The target is a histidine kinase from Roseobacteraceae, possibly just one domain of it, and the binder is a nanobody.

Target sequence: MTKVLICEDEALVALDLQMILEDAGFDVVGSYPSVSKAMSALALMKPDLAVLDVRLADGEVFPVADQLKEMGVGIIFHSGHLVKGDITNTFPDAECCMKPVAPGTLIGALKRLQTLDPALPG

Starting nanobody: QVQLVESGGGLVQPRGSLRLSCAASGFEEKPFLMSWYRQAPGKEREMVSTILILGGFANYSDSVKGRFTISRDNAKNTVYLHMNSLKPEDTAVYYCNAESRRSNPWGQGTQVTVSS

Predicted starting complex, target first:
């Protein structure tokens, strides 16, 4: 099962994302409201894909995104604010989805990331 | 080819200190995570500490928190395990592991013996 990490500081949004992903057959390995908690998790395990809100409880998600890029993890940014230029340049392989995201849009983005890395399960 | 070389093990008295080193070479892509594991006689290999190479974020097993510190020297592609307040139950072969996108090799191990 493809492992997905979520970074989102709004609990109801995180739960909604988790339910969408689990209904589609993904394994949500964790949901973290802060950069510090996400980084602690990444020192213990490697996800296959990540869904990242740009703003977290303790700052912007970009240190987590940098770490995930180093690990070869597929990234979806899930943002209520449009910050496209810097994201596109720094993370050219990442998908971007605007909040609120329809389930089909999110799942489509995840499946596109899976085809970029054929070693990923599912 | 890809190589991890551990060093710094040895015999030490209780409450003593050691520093283990693990030098990484031959990686086409730098490791993103390096770790220390240990295996005592008759026991399974267990995680001791991990470190994310990019940001230096570290984790520790409960049995070593407060006594061991993992650190890195990215210029030398080396990680260290600083072991303080050593106990007889820390006696084990200590193994280095490194994870990159394409490989996840182990070192040969270095023996740490804490005399009782």
């Amino acid at each position: 099962m493809t492992k997905v990490l979520i970074c989102e500081d709004e609990a109801l949004v995180a739960l909604d994302l988790q339910m969408i992903l689990e209904d589609a057959g993904f394994d949500v390995v964790g949901s973290y409201p802060s950069v510090s908690k996400a980084m602690s998790a990444l020192a213990l395990m490697k996800p296959d894909l990540a869904v990242l809100d740009v703003r977290l409880a303790d700052g912007e998600v970009f240190p987590v995104a940098d770490q995930l890029k180093e690990m070869g993890v597929g990234i979806i940014f899930h943002s209520g604010h449009l910050v496209k230029g810097d994201i596109t340049n720094t993370f050219p392989d990442a998908e971007c989805c605007m909040k609120p995201v329809a389930p089909g849009t999110l799942i489509g983005a995840l499946k596109r990331l899976q085809t970029l890395d054929p070693a990923l399960p599912g | 080819q890809v190589q991890l070389v551990e060093s710094g093990g040895g015999l030490v008295q209780p409450r003593g200190s050691l520093r283990l080193s693990c030098a990484a070479s031959g990686f086409e892509e730098k490791p993103f995570l390096m770790s220390w594991y240990r295996q005592a006689p008759g026991k399974e290999r267990e995680m001791v500490s991990t470190i994310l190479i990019l940001g230096g974020f570290a984790n520790y097993s409960d049995s070593v928190k407060g006594r061991f510190t993992i650190s890195r020297d990215n210029a030398k592609n080396t990680v260290y395990l600083h072991m303080n307040s050593l106990k007889p139950e820390d006696t084990a072969v200590y193994y280095c592991n490194a994870e990159s996108r394409r490989s996840n090799p182990w070192g040969q191990g270095t023996q740490v013996t804490v005399s009782s």

The site spans two helical stretches of the target, Met39 to Leu44 and Asp66 to Met71, with loop residues Met45, Lys46 and Gly72. Numbering is sequential along each chain, not by an antibody scheme. All structures and outcomes here are computed, not measured in a laboratory. Each mutant is made from and compared with the template, the best design so far.

Q: Binder residues Thr50 (CDR2) and Arg101 (CDR3) hydrogen-bond to the target backbone, the first at Ala43, the second at Lys69 and Glu70. What do Thr50→Trp and Arg101→Trp do?

A: Predicted binding is much weaker, and the mutant cannot be placed reliably. Bulky rings are probably poor substitutes for these bonding groups.

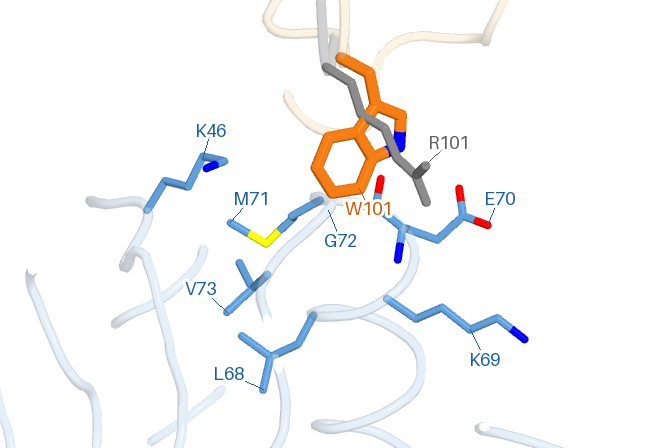
Arg101→Trp overlaid on the template's pose near target Lys69 and Glu70, with the old side chain gray, the new one orange and the target blue. Dashes in these pictures mark polar contacts in a single prediction; the discussion ignores those that don't recur across predictions.

Q: Phe32 (CDR1) rests against target Lys46 and Met71. What happens when Phe32→Arg joins Arg101→Ser?

A: Modelled binding weakens sharply, leaving no trustworthy arrangement. Arginine may be unwelcome beside the target's positive Lys46, and serine may fall short of the backbone.

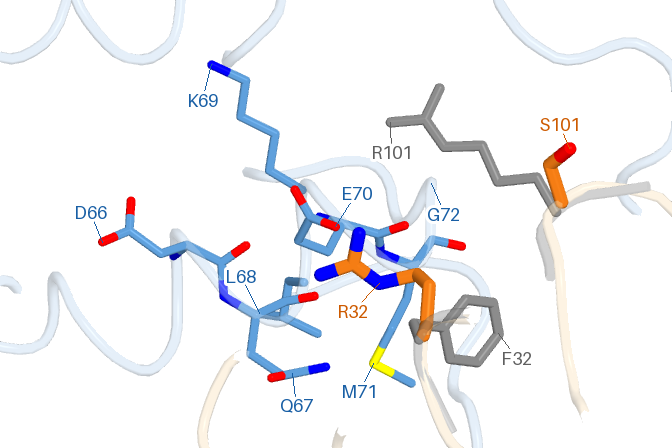
Phe32→Arg and Arg101→Ser overlaid on the template's pose near target Lys69 to Met71.

Q: Glu99 (CDR3) only grazes target Lys46. How does Glu99→Asp fare with Arg101→Lys?

A: Binding is predicted to be weaker, with an uncertain placement. Both charges survive, so reach or arginine's hydrogen-bond geometry may matter too.

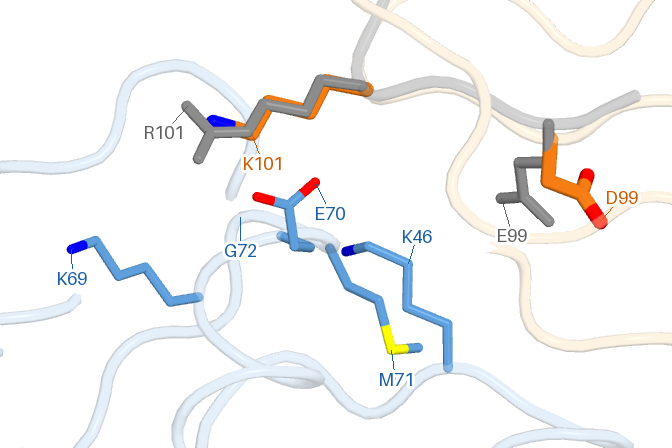
Glu99→Asp and Arg101→Lys near target Lys46, Lys69 and Glu70.

Q: Glu29 (CDR1) has no lasting target partner, while Phe57 (CDR2) lies against target Met39 and Ser40. What follows from Glu29→Phe and Phe57→Val?

A: The prediction is weaker binding, without a settled pose. The contacts do not show which replacement is responsible.

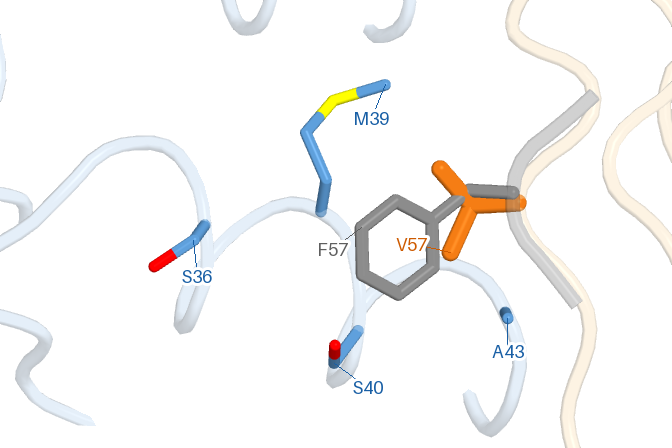
Phe57→Val near target Met39 and Ser40.

Q: Leu52 (CDR2) nestles among target Met39, Leu42, Ala43 and Gln67. What about Leu52→Asn with Phe32→Tyr, beside target Lys46 and Met71?

A: This mutant is expected to bind far more weakly, and its position is unresolved. Asparagine puts a polar amide in a mostly greasy patch, a plausible cost, though tyrosine's hydroxyl may contribute.

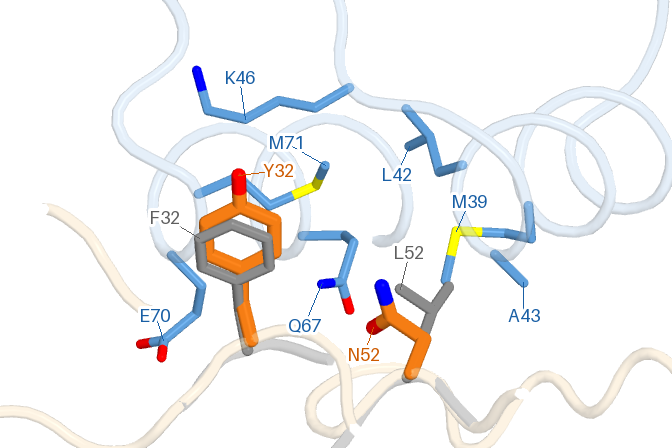
Leu52→Asn and Phe32→Tyr overlaid on the template's pose near target Leu42, Lys46 and Met71.

Q: What if Leu52→Ser, in that same patch, accompanies Arg101→His, facing the target's Lys69 backbone?

A: Computed binding is much weaker, and no dependable complex emerges. Serine likely leaves the patch unfilled, while histidine lacks arginine's reach.

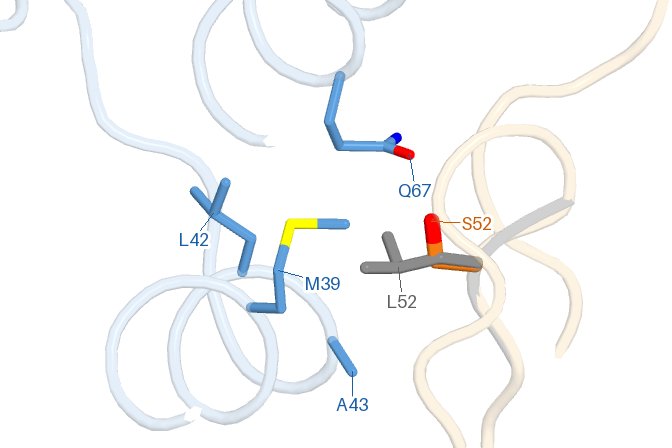
Leu52→Ser overlaid on the template's pose near target Met39, Leu42, Ala43 and Gln67.

Q: Leu33 (CDR1) touches target Ala43, whose backbone bonds to Thr50. What comes of Leu33→Pro and Thr50→Asn?

A: Far weaker binding is predicted, with the pose in doubt. Proline may distort the binder's backbone, and asparagine may not reproduce threonine's bond.

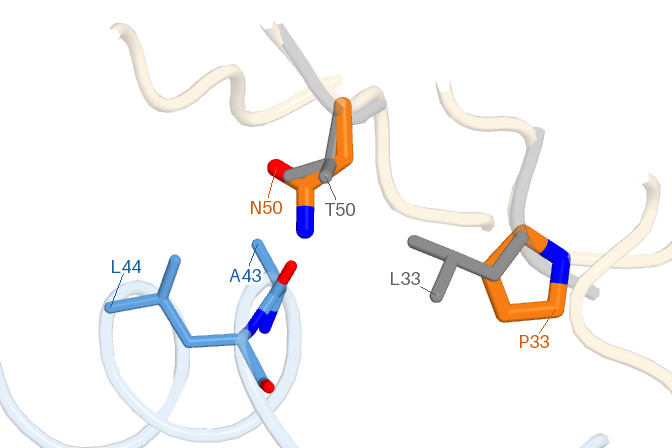
Leu33→Pro and Thr50→Asn overlaid on the template's pose near target Ala43 and Leu44.

Q: Phe32 and Arg101 both meet the target's stretch from Lys69 to Met71. How do Phe32→Gln and Arg101→His perform?

A: Predicted binding is again much weaker, and the docking is unclear. Losing nonpolar cover for the target's methionine, the backbone bonds, or both could explain it.

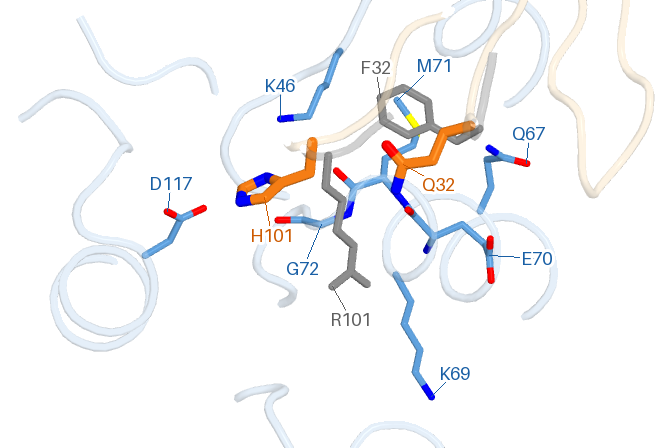
Phe32→Gln and Arg101→His overlaid on the template's pose near target Lys46, Glu70 and Met71.

Q: In CDR2, Leu54 leans on target Asp66 and Gln67, while Asn59 bonds to the target's Ser40 backbone and touches Ala43 and Leu44. What do Leu54→Val and Asn59→Asp do?

A: Modelled binding becomes far weaker, with no credible placement. Valine shortens one contact, and aspartate may bury a charge against a largely nonpolar surface.

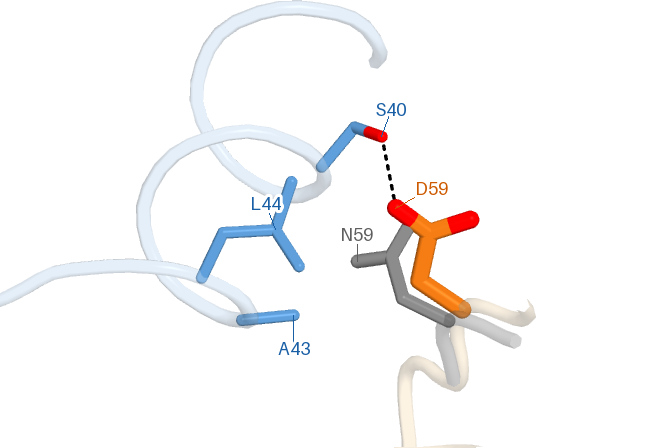
Asn59→Asp near target Ser40, Ala43 and Leu44.

Q: Phe32 covers target Lys46 and Met71, and Phe57 covers Met39 and Ser40. What about Phe32→Ile and Phe57→Tyr?

A: Expected binding is weaker, and the arrangement is ambiguous. Position 32 may need phenylalanine's flat shape, though the new hydroxyl at 57 could also be responsible.

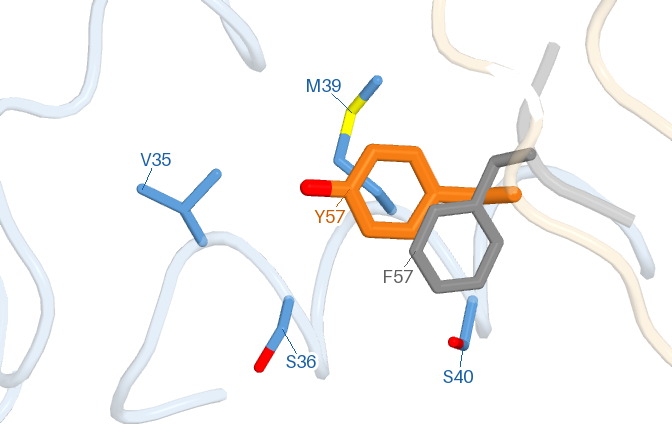
Phe57→Tyr near target Ser36, Met39 and Ser40.

Q: Leu52 occupies the patch around target Leu42, and Gly55 (CDR2) just brushes target Gln67. What results from Leu52→Phe and Gly55→Tyr?

A: Predicted binding is essentially unchanged, so the template stays. Phe52 keeps leucine's partners, suggesting that another hydrophobic residue fits. Tyr55 contacts target Pro63 and Asp66, hydrogen-bonding to the latter, but binder Asn59 loses its bond to Ser40. Gains and losses may cancel.

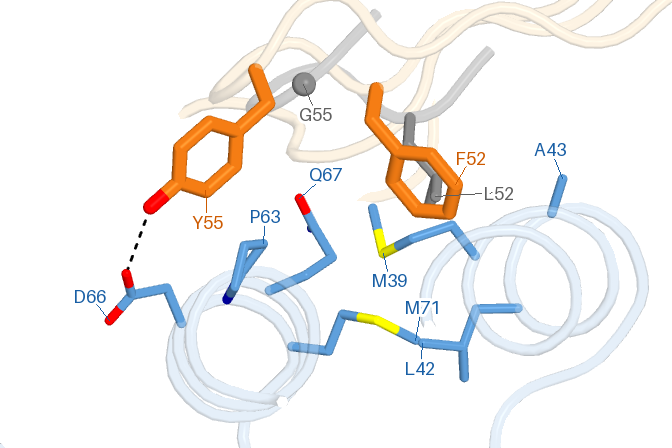
Leu52→Phe and Gly55→Tyr near target Leu42, Pro63, Asp66 and Gln67.

Q: Asn59 bonds to the target backbone at Ser40, as Arg101 does at Lys69 and Glu70. How do Asn59→Tyr and Arg101→Trp fare?

A: Much weaker binding is computed, with no reliable pose. Either ring could crowd the target, and losing arginine is a recurring suspect.

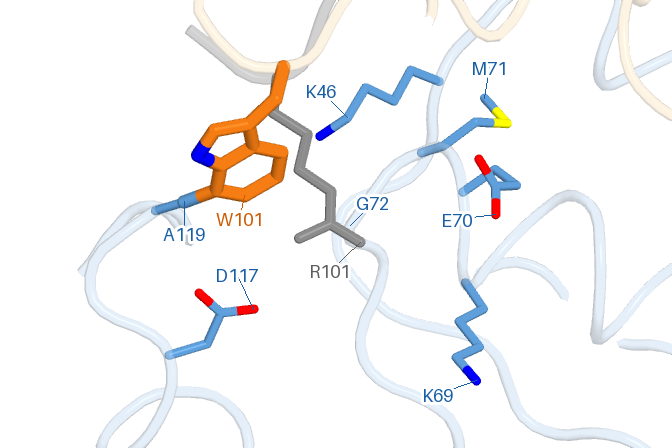
Arg101→Trp near target Lys69, Glu70 and Gly72.

Q: Leu33 and Thr50 converge on target Ala43. What happens with Leu33→Tyr and Thr50→Trp?

A: Binding is predicted to be far weaker, and the mutant finds no definite position. There is probably too little room for both rings against this helix.

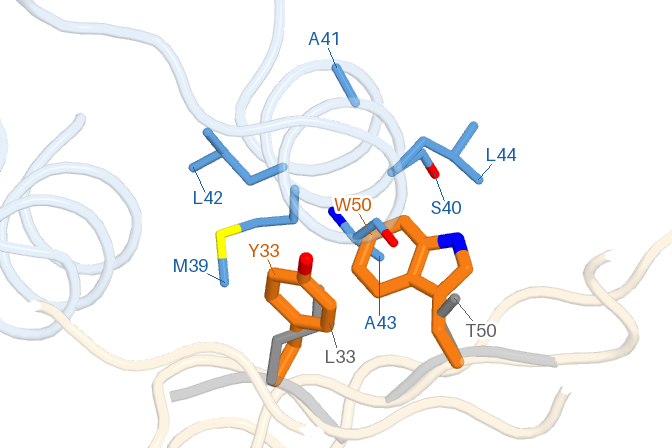
Leu33→Tyr and Thr50→Trp overlaid on the template's pose near target Leu42, Ala43 and Leu44.

Q: Phe57 and Asn59 line the target helix from Met39 to Leu44. What follows from Phe57→Val and Asn59→Met?

A: Predicted binding is much stronger, and this mutant becomes the template. Val57 touches target Met39, while Met59 lies along Ser40, Ala43 and Leu44 without asparagine's hydrogen bond. Flexible, nonpolar methionine plausibly suits that surface. Val57 also appeared in a weaker mutant, so its effect may depend on the accompanying replacement.

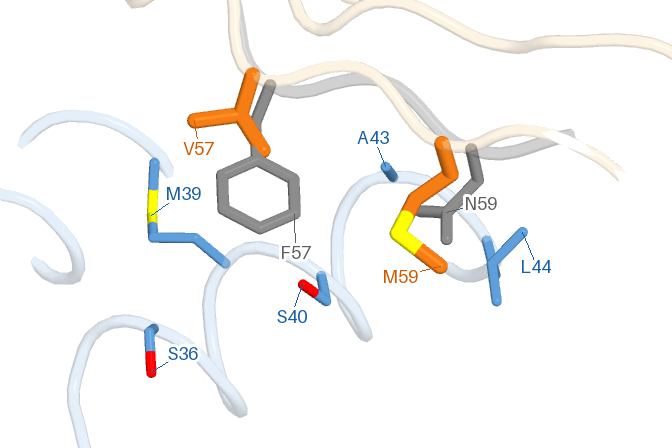
Phe57→Val and Asn59→Met near target Met39, Ser40, Ala43 and Leu44.

Q: Glu29 has no steady partner, and Met59 lies along target Ser40, Ala43 and Leu44. What do Glu29→Arg and Met59→Asn do?

A: Modelled binding is weaker. Arg29 only skims target Glu70, and Asn59 regains its bond to the Ser40 backbone. That bond thus seems no guarantee of a better interface, although Arg29 may share the blame.

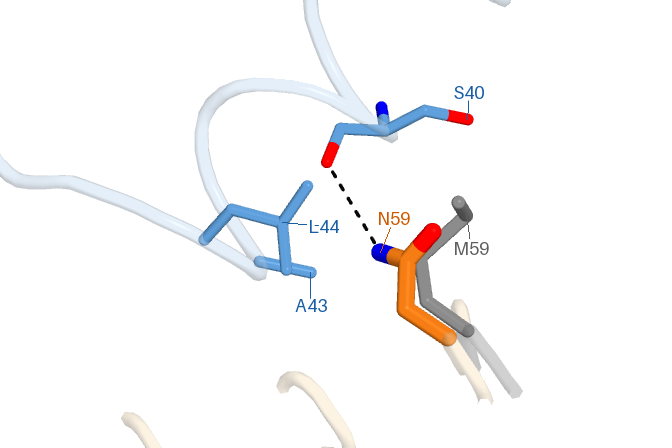
Met59→Asn near target Ser40, Ala43 and Leu44.

Q: Glu28 (CDR1) makes no persistent target contact, and Gly55 grazes target Gln67. How do Glu28→Thr and Gly55→Val perform?

A: Stronger binding is predicted, and both replacements enter the template. Thr28 still has no regular partner, but Val55 reaches target Met39. This hydrophobic contact is a likely contributor, though removing a negative charge could help indirectly.

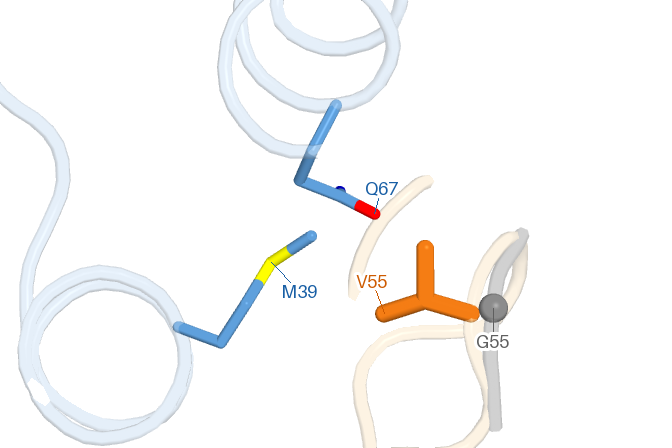
Gly55→Val near target Met39 and Gln67.

Q: Leu52 still fills the patch around target Leu42, while Arg101 now bonds to the target's Lys69 backbone and touches Gly72. What about Leu52→Ser and Arg101→Gly?

A: Computed binding is far weaker, and the pose becomes unreliable. The earlier gains apparently cannot cover the loss of both side chains.

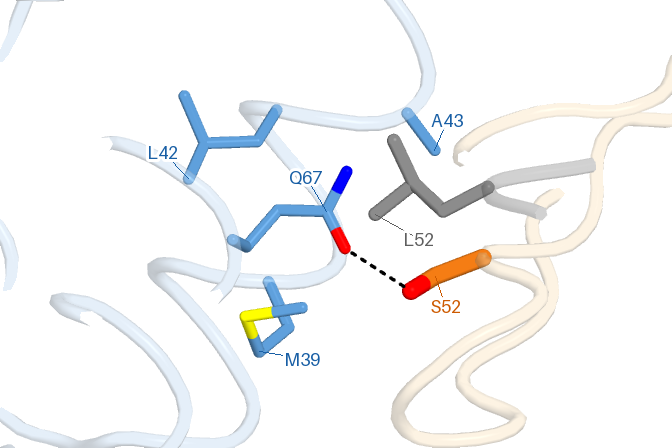
Leu52→Ser near target Met39, Leu42, Ala43 and Gln67.

Q: Leu33 touches target Ala43, and Met59 spans target Ser40, Ala43 and Leu44. What comes of Leu33→Arg and Met59→Ser?

A: Expected binding is stronger, making this the new template. Arg33 lies against target Ala43 and Met45 and hydrogen-bonds to the backbone of Leu42 and Met45. Ser59 touches only Leu44. Arginine probably reaches carbonyls exposed at the helix end, which may outweigh the smaller contact at 59, but neither replacement is tested alone.

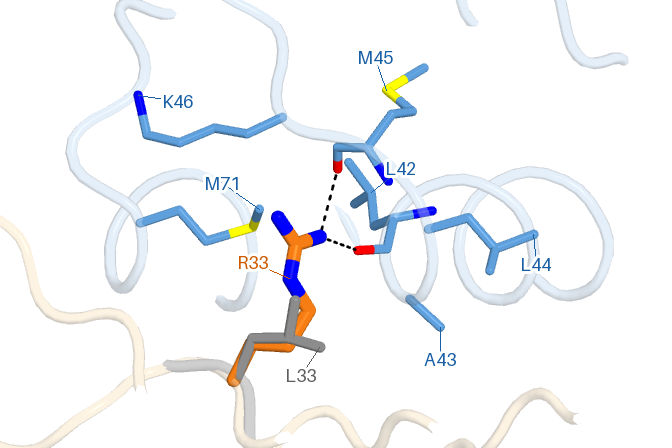
Leu33→Arg near target Leu42, Ala43 and Met45.

Q: Leu52 now contacts target Leu42, Ala43 and Gln67, and Ser59 contacts Leu44. What happens with Leu52→His and Ser59→Asp?

A: Predicted binding weakens greatly, with no convincing placement. A polar ring and a negative charge both face nonpolar surfaces, echoing earlier mutants at these positions.

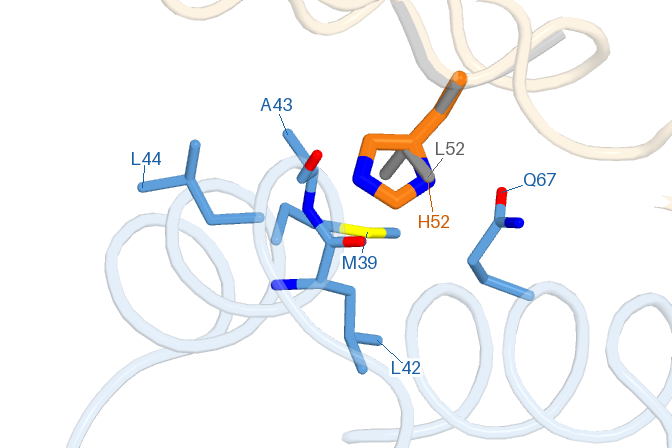
Leu52→His overlaid on the template's pose near target Leu42, Ala43 and Gln67.

The best design overall carries Glu28→Thr, Leu33→Arg, Gly55→Val, Phe57→Val and Asn59→Ser. Its predicted binding is much stronger than the starting nanobody's, and its interface is modelled with confidence.

Final nanobody: QVQLVESGGGLVQPRGSLRLSCAASGFTEKPFRMSWYRQAPGKEREMVSTILILVGVASYSDSVKGRFTISRDNAKNTVYLHMNSLKPEDTAVYYCNAESRRSNPWGQGTQVTVSS

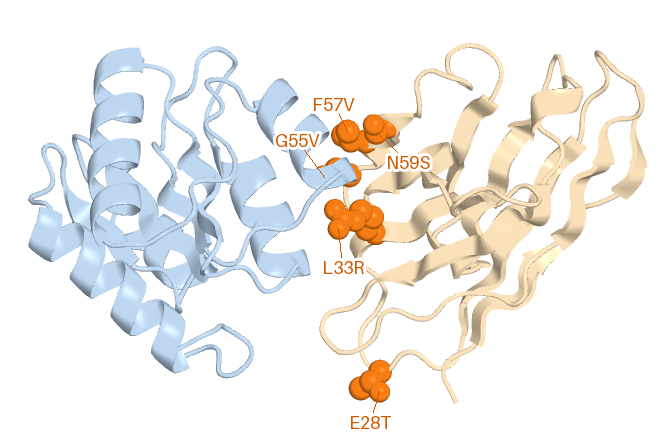
The final complex, with the target pale blue, the binder pale orange and side chains that differ from the start as orange spheres.

For this target, the predictions favor hydrophobic cover of the helices combined with hydrogen bonds to the backbone. Binder position 52 suits leucine, or apparently phenylalanine, against target Leu42, Ala43 and Gln67. Phe32 covers target Lys46, Glu70 and Met71, Leu54 meets Asp66 and Gln67, and compact valines at 55 and 57 share Met39. The backbone bonds come from binder Arg33 to target Leu42 and Met45, Thr50 to Ala43, and Arg101 to Lys69. Position 59, beside target Leu44, accepts uncharged methionine or serine.

The predictions disfavor polar residues at 52, aspartate or tyrosine at 59, proline or tyrosine at 33, and every replacement tried for Phe32, Thr50 or Arg101. Since all replacements come in pairs, these are patterns across mutants rather than isolated effects.